# Changing a minibinder against YhbS

The target was the predicted N-acetyltransferase YhbS from Geotoga petraea.

Target sequence: MEFRTLKKNEIEKITEINRDEKVKNVYYYENGKIVLKKDDYGATNEWWQKEEVPHIIPRIKKIFDNDGLVYGAFKNRKLVGITAVENRFLKDHPDLMSLDALYVTSNIRGKRIGSKLLKKAKEFAKSKGAKGLYISATPSKHTVNFYFKKGAKLAEDPNSRLFKREPEDIHLVLYF

Starting minibinder: MSALFFAIVFLTIMIKKLFRYLRKLEKKLKKNGGKDEEIKKMIEEVKKILEYLEEILKRLYKIDEKIEQ

Folding the sequences together gives this model.
């Protein structure tokens, strides 16, 4: 397993990440809080490839062009995980940088790829003077609880740009 | 918070929910061996609705970009 920054021409390798999860519990916003409910979120690889990847690739290329972090986990020359951090502070959260992407292939067990990618994202943001990361998390129990275990907390004032992009995500802040 | 902000948020949620409904219809069609003509017609209608909603969302974002910039 190799962890390294991507070259720009490797960003297309996001198609190699397989996101096919059985999601049975989903967080929802209710009355200024989040509530966990039984629900079928429908997280298929077909949806990932057709409806998410085409928007993610150009967005991450823009992060790359602006000297953001684009960092990956490689297994047998295949991209199995990616993280990206925007090289800018959020206008309404001036001490935070956005963790724009953290995607890991769903078939890989016991490798802690998500934790290692998040560690690199934190190191990048710290090197830029950030005090934390802003995170728009897929609302599955697994994903949100991963961030909670890492010390993230619910964002009290979600960023307008990021909330419009993903209003069903759980918006979190992870202070260092 | 502006009416434009809430329109974008609401439409984004609707589009995603309709895509999930479309995937349920497609699974249902596959279980029936691809032969249920009523489900096929529903799939095509939902696809048309999604195309219109996505165009509307693009237009809302164009307006939003002018105001935000």
């Amino acid at each position: 397993m190799e962890f390294r920054t991507l070259k720009k021409n490797e960003i297309e390798k996001i198609t190699e990440i397989n996101r096919d999860e059985k999601v049975k519990n989903v967080y929802y916003y209710e009355n200024g809080k989040i509530v966990l409910k039984k629900d079928d979120y429908g997280a298929t690889n077909e949806w990932w490839q057709k409806e998410e990847v085409p928007h993610i690739i150009p967005r991450i290329k823009k992060i790359f062009d602006n000297d953001g972090l684009v960092y990956g986990a490689f297994k047998n020359r295949k991209l199995v995980g990616i993280t990206a951090v925007e090289n800018r502070f959020l206008k309404d959260h001036p001490d935070l940088m956005s963790l724009d992407a953290l995607y890991v292939t769903s078939n890989i067990r016991g490798k802690r790829i998500g934790s290692k990618l998040l560690k690199k994202a934190k190191e990048f943001a710290k090197s830029k003077g950030a005090k934390g990361l802003y995170i728009s998390a897929t609302p599955s129990k697994h994903t949100v609880n991963f961030y909670f275990k890492k010390g993230a907390k619910l964002a009290e004032d979600p960023n307008s740009r990021l909330f419009k992009r993903e209003p069903e995500d759980i918006h979190l802040v992870l202070y260092f | 918070m502006s009416a434009l902000f809430f329109a974008i948020v609401f439409l984004t949620i609707m589009i995603k929910k309709l895509f999930r409904y479309l995937r349920k219809l497609e699974k249902k069609l596959k279980k029936n061996g691809g032969k249920d003509e009523e489900i096929k017609k529903m799939i095509e209608e939902v696809k048309k609705i999604l195309e219109y909603l996505e165009e509307i969302l693009k237009r809302l974002y164009k307006i939003d970009e002018k105001i935000e910039q």

All structures and binding outcomes here were computed predictions, not measurements.

## F5K/R20V/Y61F

We began with three changes. On the binder's first helix, F5 lay against target S160 and K164, while R20 hydrogen-bonded to target Y41 and formed a salt bridge with E168. On its second helix, Y61 hydrogen-bonded to the backbone of target K164.

Predicted binding was worse than that of the start, which remained our working design. The mutant could not be placed reliably, and no single change could be blamed.

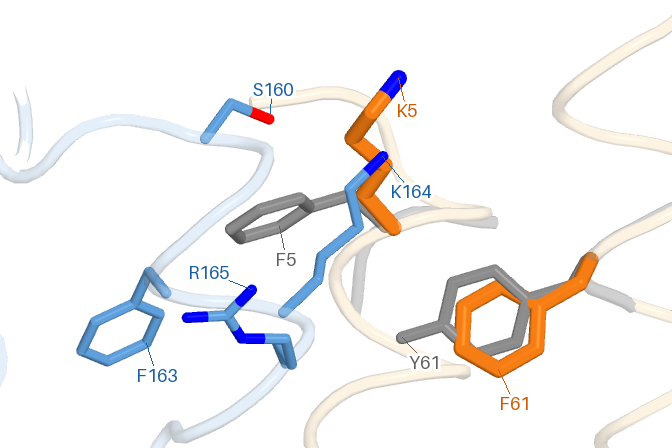
F5K and Y61F overlaid on the earlier pose near target S160, F163, K164 and R165, with old side chains gray, new ones orange and target residues blue. Only one of the repeated predictions is pictured each time, with dashes for its possible hydrogen bonds; a bond that most other predictions lack is treated as absent in the text.

## F6V

Binder F6, on the first helix, had no stable target contact. For valine, the binding prediction came back essentially unchanged, and we kept phenylalanine. Valine made no lasting contact either, which probably explained the tolerance.

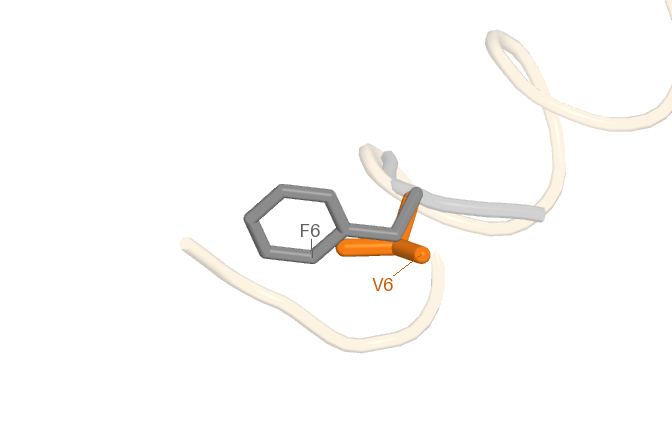
F6V, with no target residue near enough to draw.

## F5P

Next, proline replaced the binder ring that rested on target S160 and K164. Modelling placed this mutant far below the working design. No dependable pose emerged. Proline might have distorted the helix, though losing the ring could have been enough.

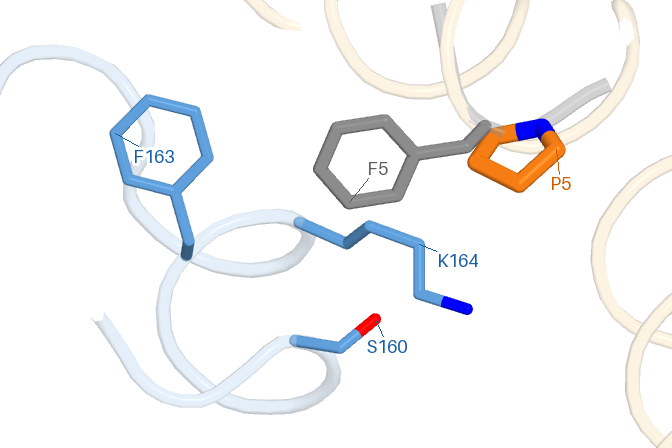
F5P beside target S160, F163 and K164.

## R20I

Consider R20I, which removed the binder arginine engaging target Y41 and E168. It tended to leave predicted binding alone and was not kept.

Isoleucine settled against target W47, as did binder R23, and binder F5 reached target F163, although Y61 lost its hydrogen bond. New packing may have offset the lost polar contacts.

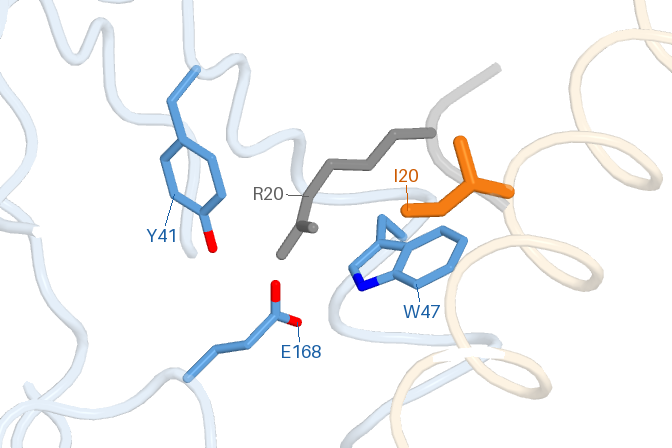
R20I with target Y41, W47 and E168.

## T12I

The binder was then changed at T12, which sat against target P167. What followed with isoleucine was a large predicted impairment. There was no trustworthy pose to inspect, but the bigger side chain may not have fitted against the proline ring.

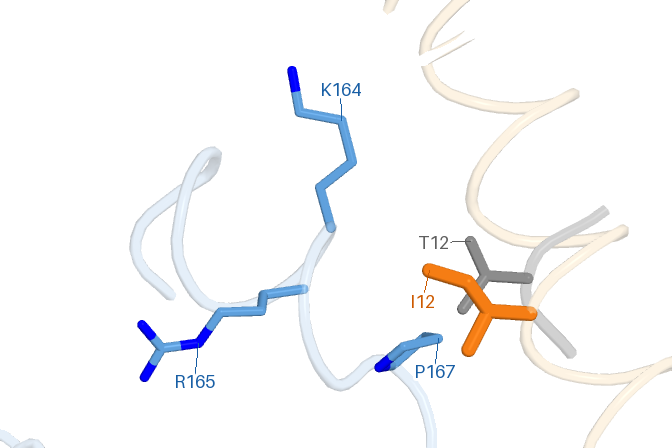
T12I near target K164, R165 and P167.

## A3P/K16Q/F19Q

These changes all lay on the binder's first helix. A3 had no regular partner, K16 formed a salt bridge with target E166, and F19 leaned on target W47 and E51. Predicted binding was better than that of the working design, and this mutant took its place.

Q16 hydrogen-bonded to E166, while Q19 only grazed E51 and P3 stayed out of contact. Binder R23 now packed against target E46 and W47, binder K27 paired with E46, and binder E54 no longer sat near the like-charged E51. Removing the bulky ring may have let the helix settle differently, but the changes came together.

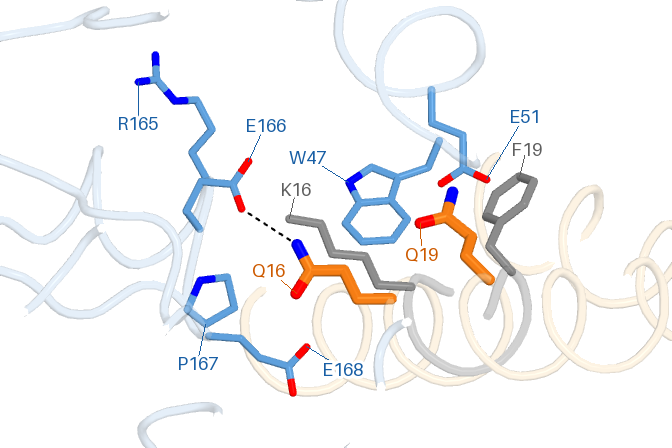
K16Q and F19Q with target W47, E51 and R165 through E168.

## Q19K/R20S/K24R

In the new working design, Q19 brushed target E51, R20 held target Y41 and E168, and K24 just reached target D40. With all three changed, the computed verdict was much weaker binding.

K19 gained packing against target W47 and a salt bridge with E51, but S20 hardly reached W47 and R24 found no stable partner. Binder R23 and K27 lost their salt bridges, and Q16 its hydrogen bond. One possibility was that K19 competed with R23 for E51.

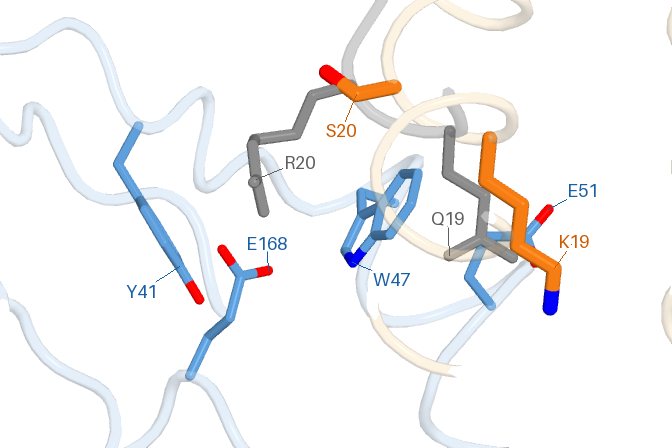
Q19K and R20S among target Y41, W47, E51 and E168.

## I8A/Q16M/R23T

Binder I8 rested on target K164, Q16 bonded to target E166, and R23 contacted target E46, W47 and E51. The prediction put their joint replacement far below the working design. No convincing complex emerged. Giving up packing, a hydrogen bond and a charge together was plausibly too costly.

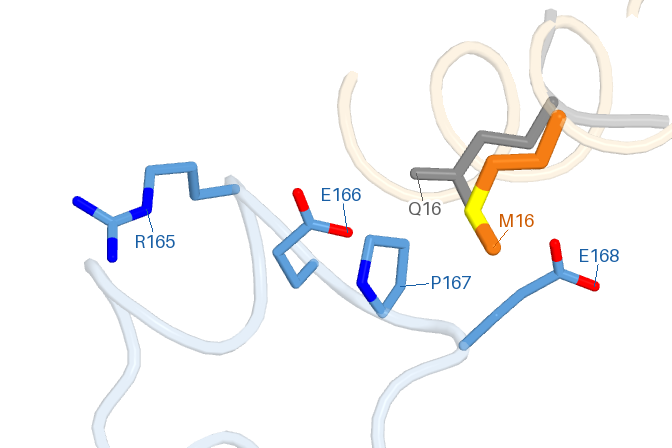
Q16M overlaid on the earlier pose, with target R165 through E168.

## Q19M

Now take Q19M, at a binder position that only skimmed target E51. It worsened predicted binding, so glutamine stayed.

Methionine packed against target W47 and E51, much as the original phenylalanine had, while binder R23 and K27 lost hold of target E46. This suggested that filling the space beside W47 cost more useful contacts farther along the helix.

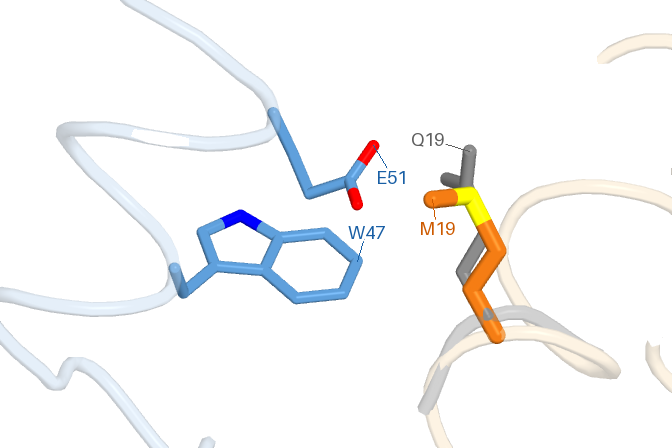
Q19M beside target W47 and E51.

## E26Q

This change removed a negative charge from the binder's first helix, where E26 had no consistent target partner. The predicted result was no real net effect, and it was not adopted. Glutamine found no partner either, so the charge seemed to matter little.

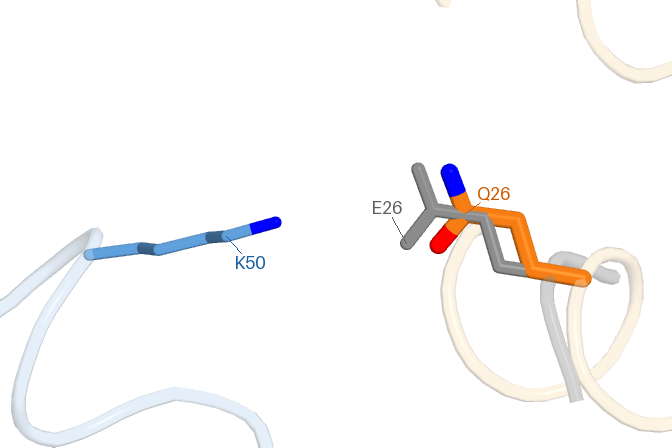
E26Q with target K50.

## K24R

Here K24R came alone, replacing the binder lysine that scarcely met target D40. Predicted binding was on par with the working design, which kept lysine.

Arginine hydrogen-bonded to the D40 backbone, without evident benefit. The earlier loss with Q19K/R20S/K24R therefore probably involved its other changes.

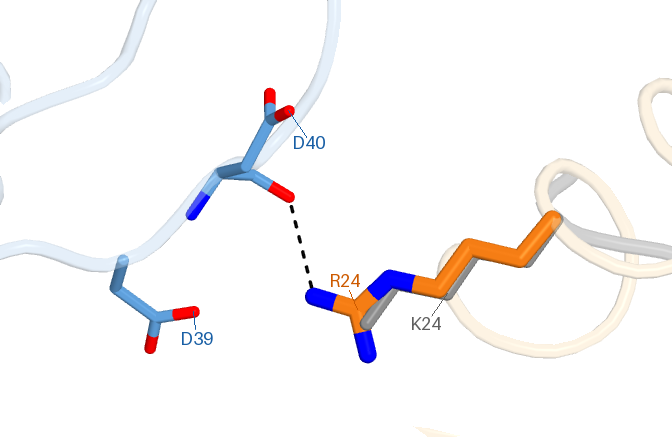
K24R near target D39 and D40.

## R20N/R23M/Y61F

Binder R20 and R23 formed salt bridges with target E168 and E51, respectively, and Y61 bonded to the backbone of target K164. For this mutant, the call was greatly weakened predicted binding.

Its position on the target was uncertain. Removing two positive charges facing acidic residues was a likely cause, although the lost tyrosine hydroxyl could have contributed.

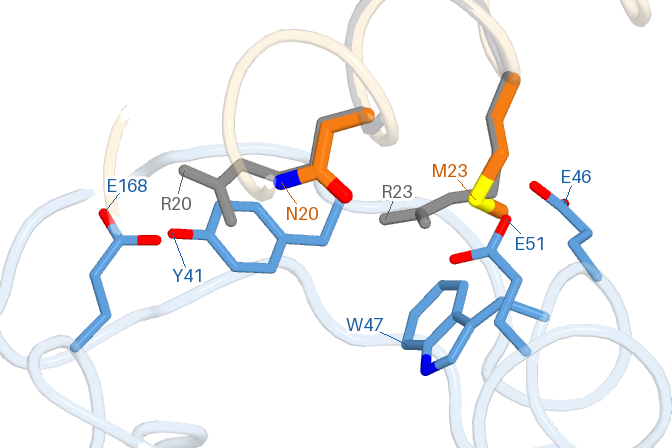
R20N and R23M overlaid on the earlier pose, with target Y41, E46, W47, E51 and E168.

## F5L

We returned to binder F5, still against target S160 and K164. With leucine there, the mutant was computed to fall far below the working design, and it had no reliable pose.

Leucine is hydrophobic and suits helices, so those properties seemed insufficient. Together with the proline and lysine mutants, this pointed to a need for the broad aromatic ring.

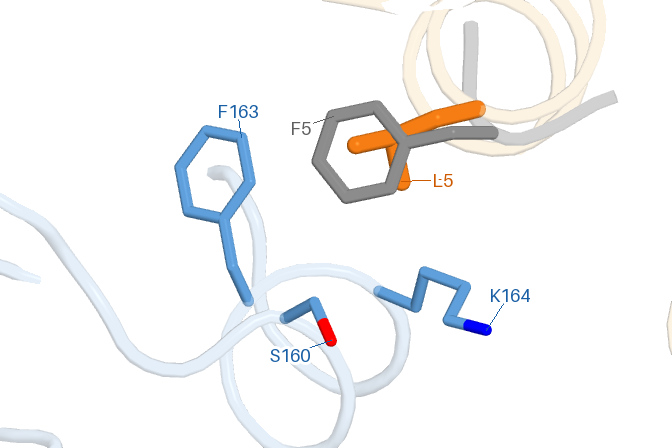
F5L beside target S160, F163 and K164.

## I13L/R20V/D64H

Consider changes spanning both binder helices. I13 lay against target P167 and E168, R20 engaged target Y41 and E168, and D64 paired with target K164. Together, the replacements sharply worsened predicted binding.

The complex could not be modelled with confidence. Two salt bridges had lost their binder partners and the shape beside P167 had changed, but these effects could not be separated.

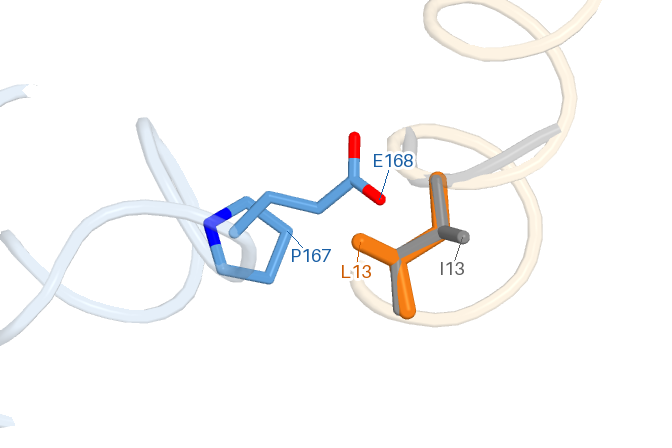
I13L overlaid on the earlier pose, with target P167 and E168.

## Q16K

The binder was changed back to lysine at position 16, where glutamine had hydrogen-bonded to target E166. What followed was a predicted enhancement, and this became the working design.

K16 restored the salt bridge with E166 and packed against target E168, although binder I13 and K17 lost their contacts with E168. A long, positive side chain apparently suited this acidic loop. The earlier gain from A3P/K16Q/F19Q had thus probably come despite K16Q.

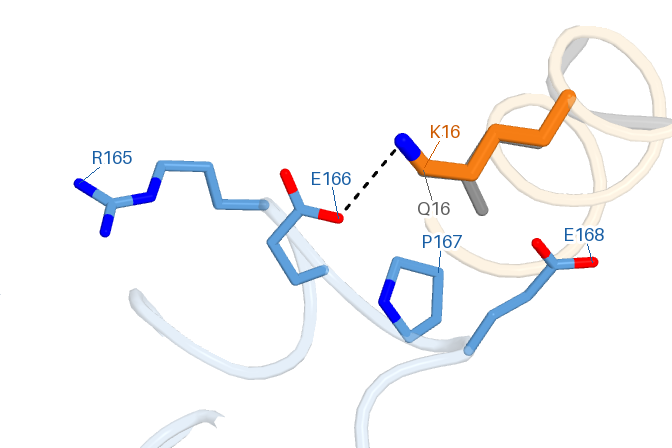
Q16K with target R165 through E168.

## F10S

Binder F10, on the first helix, made no persistent target contact. Predicted binding with serine was about level with the working design, and phenylalanine stayed. Serine also remained out of contact, suggesting a position outside the interface, and a new contact between binder F5 and target F163 brought no clear gain.

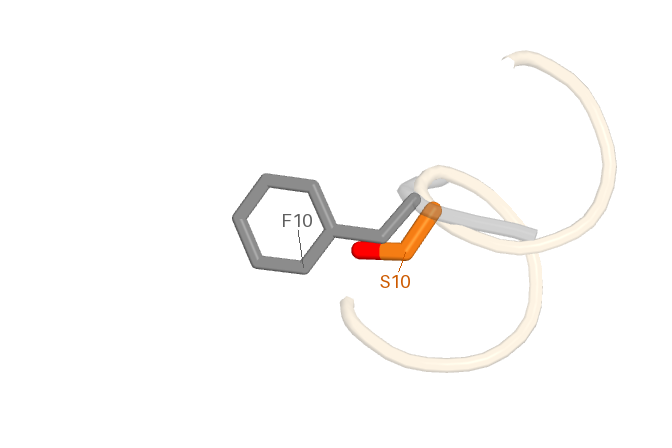
F10S, with no target residue close enough to show.

## A3P/F19Q

The best design overall carried just A3P/F19Q. It was predicted to bind far better than the start, with a confidently modelled interface.

Final minibinder: MSPLFFAIVFLTIMIKKLQRYLRKLEKKLKKNGGKDEEIKKMIEEVKKILEYLEEILKRLYKIDEKIEQ

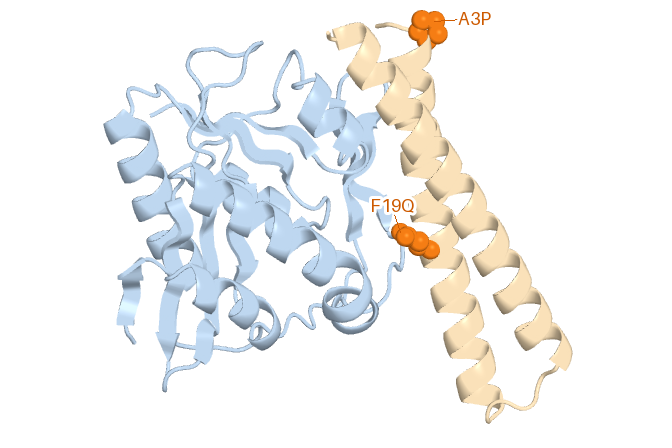
The whole final complex, with the target pale blue, the binder pale orange and the side chains of A3P/F19Q as orange spheres.

So what did this target want? Around target S160 to P167, the predictions favored close packing from binder F5, I8, V9, T12 and I13. The evidence was clearest for an aromatic ring at 5 and a compact threonine at 12. From the second helix, acidic D64 paired with target K164.

They also favored long, positive side chains facing the target's glutamates: binder K16 with E166, R20 with E168, R23 with E51 and K27 with E46, although isoleucine was tolerated at 20 in the starting design. At binder position 19, a lightly touching glutamine was preferred, though its contribution was never fully separated from that of P3.

The predictions argued against replacing binder F5, enlarging T12, putting a bulky hydrophobic residue at 19 or removing several polar contacts at once. The single changes tried at 6, 10, 24 and 26 made little difference.